# Reshaping a nanobody's interface with a NIPSNAP protein

The target was a NIPSNAP domain-containing protein from Heimdallarchaeum, possibly a single domain of it.

Target sequence: MSKKPGIYYIVMFDWPEEVSSELSKKVREFHELVEKALWIREIVAASGGIGIGATSIWLFWLQDYTDLNKLLRSEEEISKFYHEWTKEMQNVETMVREEVIFV

The binder was a 120-residue nanobody (VHH), numbered here sequentially along the chain.

Starting sequence: QVQLQESGGGLVQAGGSLRLSCAASGSGFRFLIMGWYRQAPGKQRELVAAISINGGTYYANSVKGRFTISRDNAANTVYLQMNSLKPEDTAVYYCNVLAYSDARGLREYWGQGTQVTVSS

The two are predicted to dock like this:
């Protein structure tokens, strides 16, 4: 059986014009931490393409708003990395979408 | 538009208790995450506790075991029960909400703050 319908937390952003090796390493570490977190169903990272808006998107598939609270507002390492990541990126915009179920 | 009405602050002796309340209102908004931040003189604003619409809670390590956050989803009201208060808990406490609407997306809103003073 598939998992219960969840939510998508979407972060759209641009990389800064200058990306140090330190920043690149920190972003890789954050992505690895997210991929290992059992309470995050999936991370999709995409960049480039055609259209209006930011060039990069990270999509977090979460169970519900308790997990979003954990990502955004806990003292856990992943929440601290999340906030460091968004401070370093440019033009950051966020949104939430609830998964649609067709019956 | 979102409005936040805070109450419950004041002066209390060390070891005492206070209960903060914050009622959120706004047509068309869902209040997904509600919580409290605090700021003491000369310090940066810090998270105290947060609770999601689904009931999951998070606490700063400095308040775990002493503070309890809860919410009434029907009233869109968040409560912070503060027990075993210490002088270090003295700060302005700010209600904070992450609210969603179709028209505005996910937006963060802040209360005006309420003073909590714990005397030794």
């Amino acid at each position: 059986m598939s998992k219960k319908p969840g939510i998508y937390y979407i972060v759209m952003f641009d990389w800064p014009e200058e990306v140090s090796s330190e920043l690149s390493k920190k972003v890789r570490e954050f992505h690895e931490l997210v991929e290992k977190a059992l309470w995050i169903r999936e991370i999709v990272a995409a960049s480039g393409g055609i259209g209006i808006g930011a060039t990069s998107i990270w999509l977090f598939w979460l169970q519900d708003y308790t997990d979003l609270n954990k990502l955004l507002r806990s003292e856990e390492e992943i929440s601290k990395f999340y906030h460091e990541w968004t401070k370093e990126m440019q033009n950051v915009e966020t949104m939430v979408r609830e998964e649609v179920i067709f019956v | 538009q979102v409005q936040l009405q805070e109450s419950g602050g004041g002066l209390v002796q060390a070891g005492g208790s206070l209960r903060l309340s914050c009622a959120a209102s706004g047509s068309g908004f869902r209040f997904l995450i509600m919580g409290w931040y605090r700021q003491a003189p000369g310090k940066q604003r810090e998270l105290v506790a947060a609770i999601s619409i689904n009931g999951g809670t998070y606490y700063a390590n400095s308040v775990k075991g002493r503070f309890t956050i809860s919410r009434d989803n029907a009233a869109n009201t968040v409560y912070l029960q503060m027990n075993s208060l210490k002088p270090e808990d003295t700060a302005v406490y700010y209600c904070n909400v992450l609210a969603y609407s179709d028209a505005r997306g996910l937006r963060e809103y802040w209360g005006q703050g309420t003073q909590v003073t714990v005397s030794s």

The site on the target ran from D64 through a helical stretch to the loop at R73–E75, and included neighbouring strands bearing Y9, V96 and E98. All structures and outcomes here are computed predictions, untested by experiment. Each round made several substitutions in the reference, the best binder up to that point.

## The helix around Y65

Round 1 combined L32I, I33M and Y100F. In CDR1, L32 had rested on the target's Y65, and I33 on its L68, N69 and R73; Y100 in CDR3 had grazed its V96 and R97. The variant was predicted to lose affinity. It could not be placed reliably, so its contacts offered no explanation, though even conservative swaps can disturb a close fit.

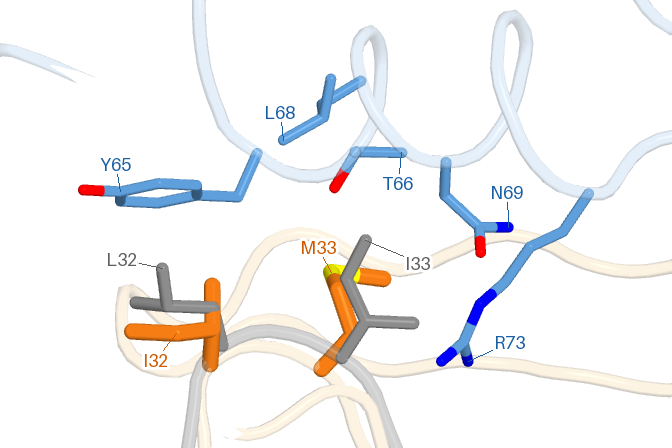
L32I and I33M near the target's Y65, L68, N69 and R73, with old side chains gray, new ones orange and target residues blue. The close-ups each come from a single predicted structure, whose polar contacts are dashed; a bond that most other predictions lack is treated as absent in the text.

Round 2 tried I33V with S52L and N54A in CDR2. S52 had lain against the target's Y65 and hydrogen-bonded to T66, while N54 had touched D64 and bonded to the Y65 backbone. Once these substitutions were introduced, the modelled interaction weakened. No dependable pose emerged, perhaps because leucine and alanine lack hydrogen-bonding side chains.

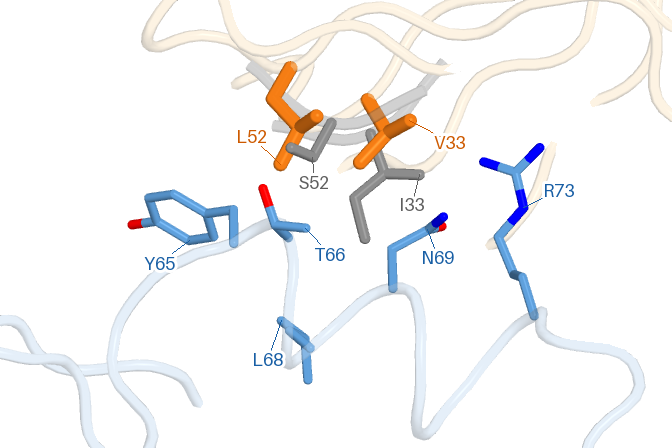
I33V and S52L beside the target's Y65, T66, L68 and N69.

## The surroundings of R73

Round 3 brought G55S, Y58T and L106F. In CDR2, G55 had brushed the target's T66 and Y58 had leaned on its S74; L106 in CDR3 had just reached its Y9 and V96. Introducing the trio was predicted to raise binding greatly, and this became the reference.

S55 remained marginal, but T58 nestled against the target's N69, K70, R73 and S74 and hydrogen-bonded to the R73 backbone. F106 settled onto the target's Y9 and V96. The binder's Y37 gained packing and a hydrogen bond with R73, and its L47 reached S74, while I33 let go of R73. Compact threonine probably allowed a closer approach while phenylalanine covered more nonpolar surface, but their contributions could not be separated.

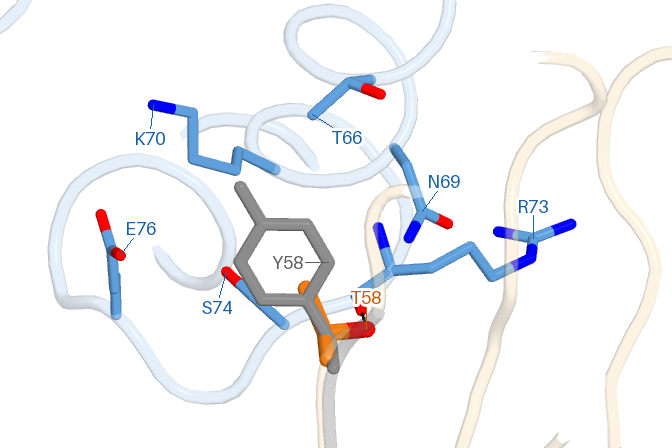
Y58T among the target's N69, K70, R73 and S74.

Round 4 paired A50G with T57D. A50 had touched the target's R73 and bonded through its own backbone to N69, which T57 only skimmed. This variant was expected to lose affinity. G50 kept the backbone bond but lost the R73 contact, D57 stayed peripheral, and T58 gained a bond to N69. Alanine's methyl group may have helped seat the arginine.

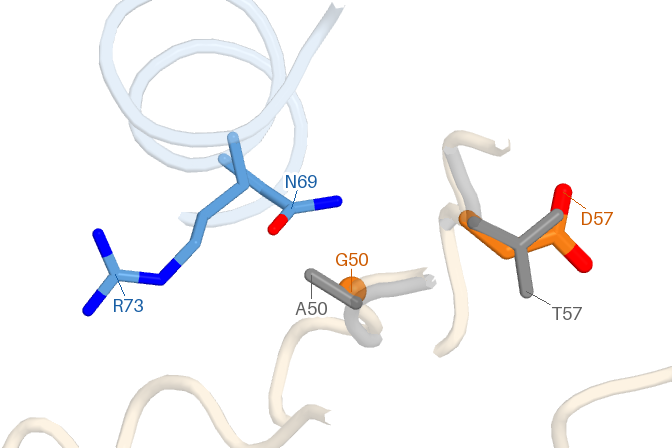
A50G and T57D next to the target's N69 and R73.

Round 5 made N96D and Y100N in CDR3. N96 had hydrogen-bonded to the target's R73, and Y100 had lightly touched its V96. With both in place, the predicted interaction strengthened, and the pair was carried forward. D96 formed a salt bridge with R73, as the binder's E108 already did, while N100 had no lasting contact. Giving the arginine another negative partner was the likeliest cause, although N96D was never tried alone.

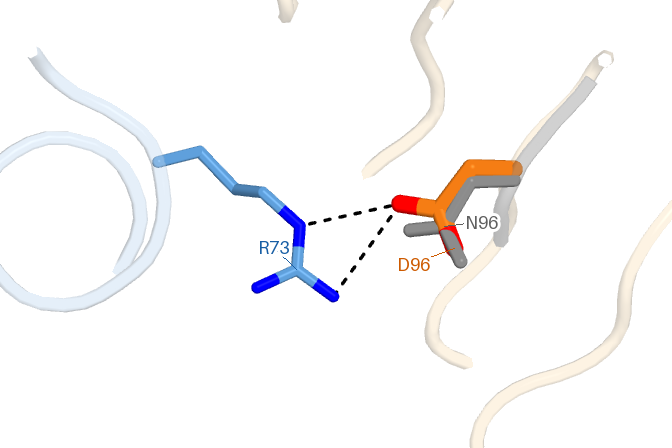
N96D facing the target's R73.

## CDR2 and CDR3, from helix to strands

Round 6 tested N54Y, F106Y and E108Y. N54 had bonded to the target's Y65 backbone, F106 had covered its Y9, L72 and V96, and E108 had paired with its R73. Introducing the tyrosines was predicted to lower binding sharply. The pose became uncertain; a lost charge, a hydroxyl on a largely nonpolar patch or crowding in CDR2 could each have contributed.

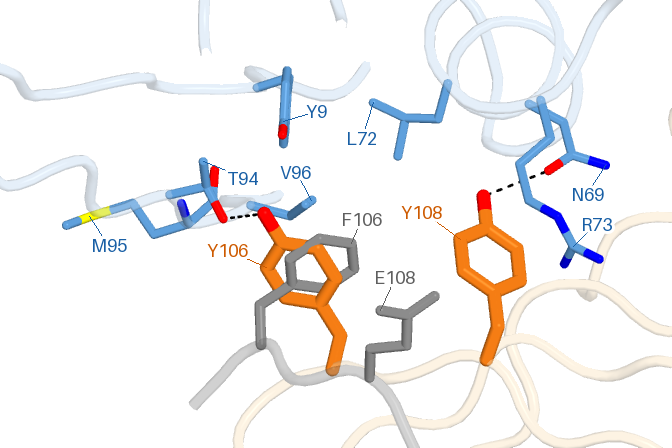
F106Y and E108Y near the target's Y9, L72, R73 and V96.

Round 7 combined S52D, T58Y and L98F. S52 had bonded to the target's T66, T58 had fitted among its N69, K70, R73 and S74, and the binder's L98 had flanked R73. The variant was predicted to lose much of its affinity, and had no trustworthy placement. Tyrosine at 58 had allowed a pose in the starting design, so the new charge at 52 or bulk at 98 plausibly shared responsibility.

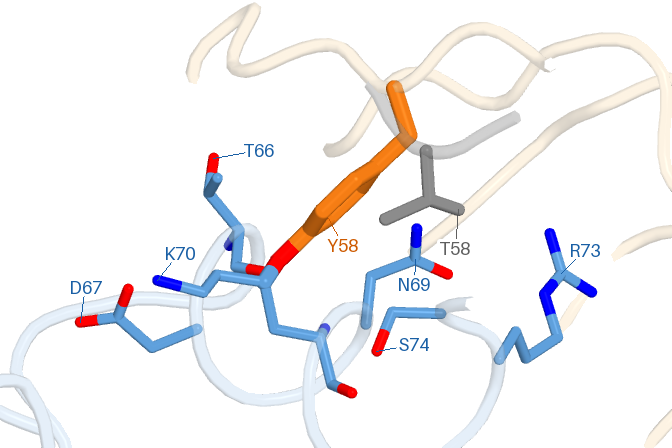
T58Y beside the target's N69, K70, R73 and S74.

Round 8 applied G56S, F106P and E108Q. The G56 backbone had bonded to the target's T66 and N69, while F106 and E108 had held the nonpolar patch and R73, respectively. After these changes, the computed interaction weakened greatly, with no settled pose. Glutamine resembles glutamate but cannot form a salt bridge, and replacing glycine or inserting proline may have strained the loops.

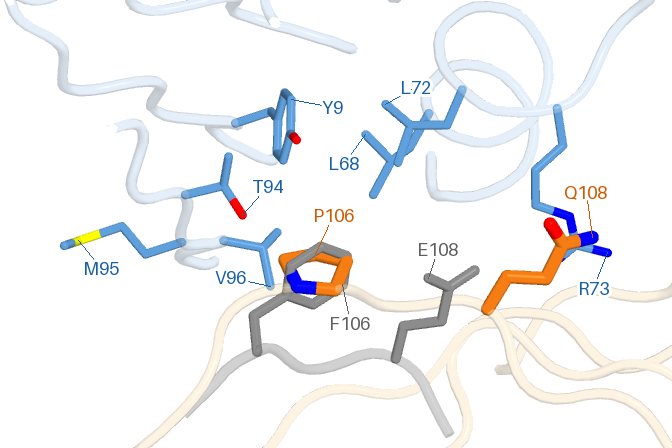
F106P and E108Q near the target's Y9, L72, R73 and V96.

Round 9 took I51L, F106Y and E108L. I51 had made only glancing contact with the target's N69, F106 had lain over its Y9, L72 and V96, and E108 had offset the charge of R73. Introducing these was expected to lower binding steeply. The complex was again poorly defined. The result suggested that the acid at 108 mattered, but every replacement there came with a change at 106.

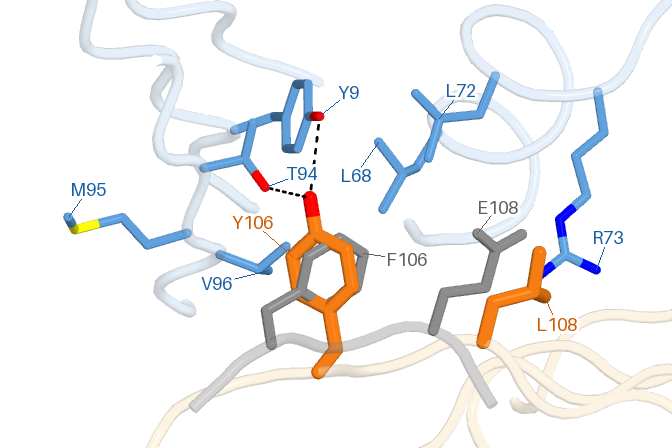
F106Y and E108L by the target's Y9, L72, R73 and V96.

## The CDR2 turn beside D64

Round 10 joined N54G to D96S. N54 had sat against the target's D64 and Y65, bonding to the latter's backbone, and D96 had paired with its R73. The variant was predicted to lose affinity. G54 merely grazed the target's T66, and the binder's S52 lost its bond to the T66 backbone. S96 still hydrogen-bonded to R73, but without a charge. New contacts from the binder's I33 to R73 and F106 to M95 apparently did not compensate.

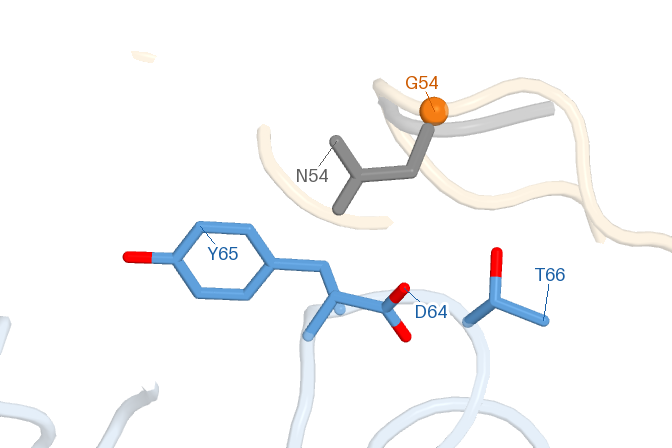
N54G beside the target's D64, Y65 and T66.

Round 11 introduced I53Y and N54L, where both original residues had touched the target's Y65 and N54 had also bonded to its backbone. With this pair, the modelled interaction became much weaker. No reliable arrangement was found. Leucine is close to asparagine in size but has no polar group, and tyrosine may have crowded Y65.

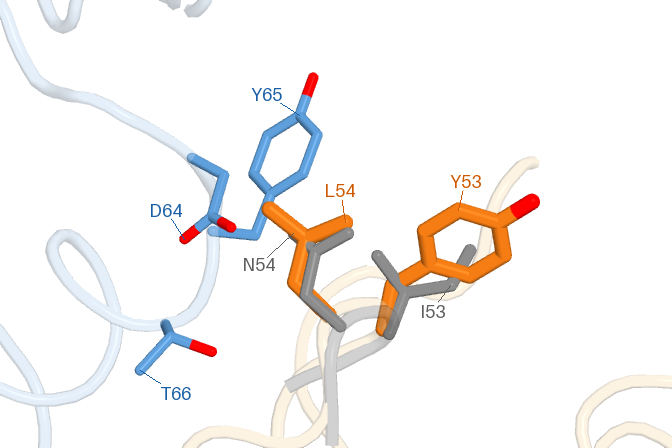
I53Y and N54L, superimposed on the reference pose, with the target's D64, Y65 and T66.

Round 12 tried N54D and T58P. N54 had adjoined the target's D64 and Y65, and T58 had bonded to its R73 backbone. Introducing them was predicted to lower binding. D54 preserved the asparagine's contacts but put a negative charge near the target's acidic D64. P58 lost the backbone bond and the K70 contact, while the binder's S52 newly touched N69. Repulsion and the missing hydroxyl were both plausible costs.

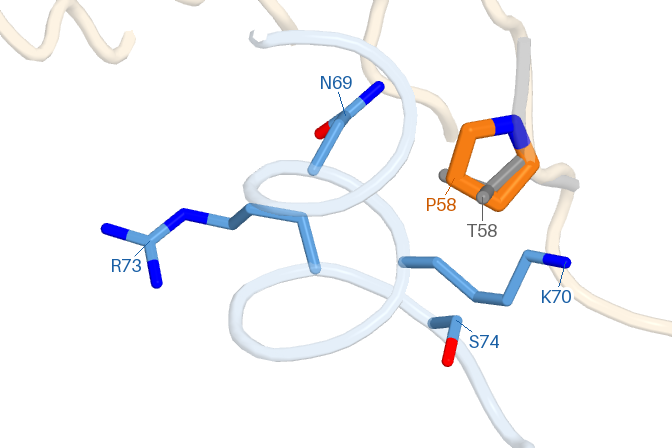
T58P against the target's N69, K70, R73 and S74.

## The helical face and neighbouring strands

Round 13 paired L32W with A50V. L32 had rested on the target's Y65, and A50 had met its N69 and R73. The variant was expected to lose a great deal of affinity. Its position on the target was unresolved. Both replacements were larger, so they may have held the surfaces apart.

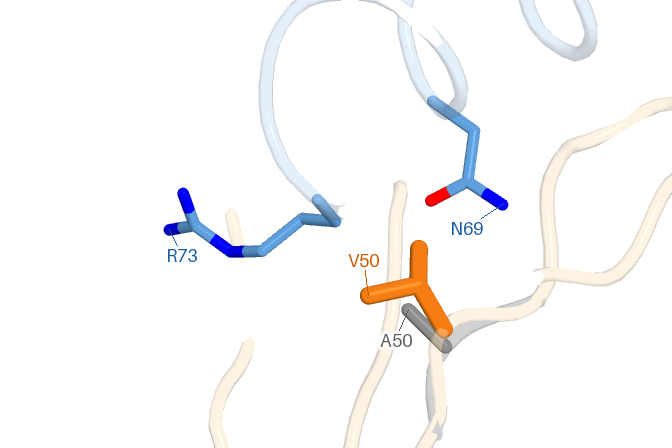
A50V, overlaid on the reference pose, near the target's N69 and R73.

Round 14 combined I33W and S52L. I33 had lain against the target's L68 and N69, and S52 had touched its Y65 and bonded to T66. Once these were introduced, the predicted interaction weakened drastically, leaving no credible pose. As in round 2, the hydroxyl at 52 was gone, and tryptophan may also have been too bulky beside the helix.

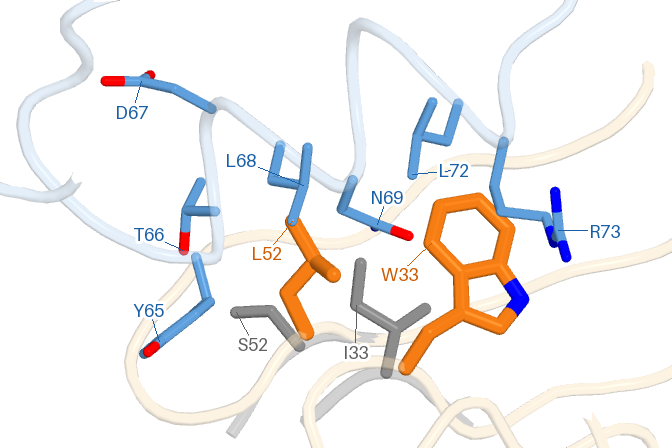
I33W and S52L, mapped onto the reference pose, along the target's Y65, T66, L68 and N69.

Round 15 made S55V and F106G. S55 had skimmed the target's T66, whereas F106 had covered its Y9, L72 and V96. Introducing the pair was predicted to lower binding greatly. V55 stayed marginal and G106 had no persistent contact. The binder's Y37 also released R73 and its N54 stopped packing against Y65, although I33 regained R73. Losing the aromatic ring probably loosened the wider interface.

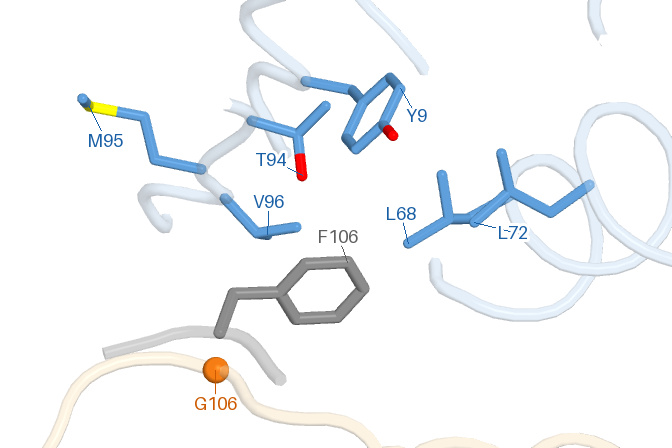
F106G opposite the target's Y9, L72 and V96.

Round 16 tested A50T and S52H. A50 had tucked against the target's N69 and R73, and S52 against its Y65 and T66. The variant was predicted to lose much of its affinity and could not be positioned with confidence. Both new residues can hydrogen-bond, so their extra size seemed the likelier problem.

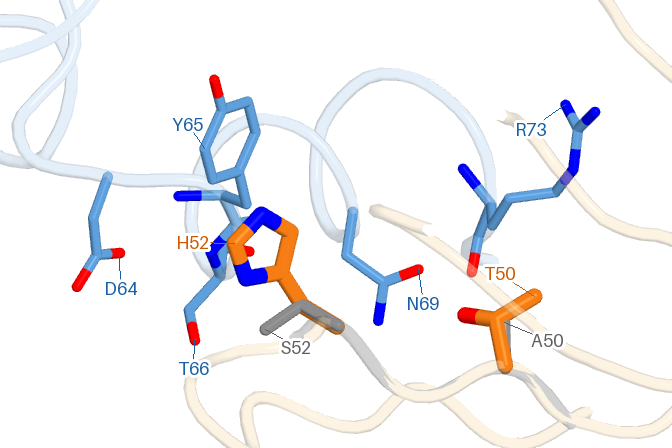
A50T and S52H, superimposed on the reference pose, near the target's Y65, T66, N69 and R73.

## What the target favored

The best design was the round 5 reference, carrying G55S, Y58T, N96D, Y100N and L106F. It was predicted to bind far better than the starting nanobody, with a confidently modelled interface.

Final sequence: QVQLQESGGGLVQAGGSLRLSCAASGSGFRFLIMGWYRQAPGKQRELVAAISINSGTTYANSVKGRFTISRDNAANTVYLQMNSLKPEDTAVYYCDVLANSDARGFREYWGQGTQVTVSS

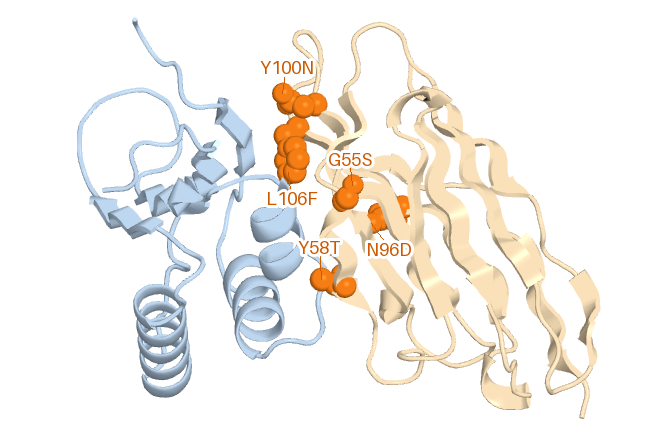
The whole final complex, with the target pale blue, the binder pale orange and side chains differing from the start as orange spheres.

Because substitutions always came in groups, preferences at single positions remained inferences. The predictions favored enclosing the target's R73 with acids at binder positions 96 and 108, supported by Y37, L47, A50 and L98, and a compact threonine at 58 to bond to its backbone. They favored phenylalanine at 106 over the target's Y9, L72 and V96.

Along the helix, they favored aliphatic L32, I33 and I53, serine at 52, neutral asparagine at 54 and glycine at 56. The binder's R30 paired with the target's E98 and its N61 bonded to E75, but neither was varied; positions 55 and 100 made little or no contact. The predictions argued against added bulk at 32, 33, 50 and 52, a negative charge beside the target's D64, and removing either the ring at 106 or the acids around R73.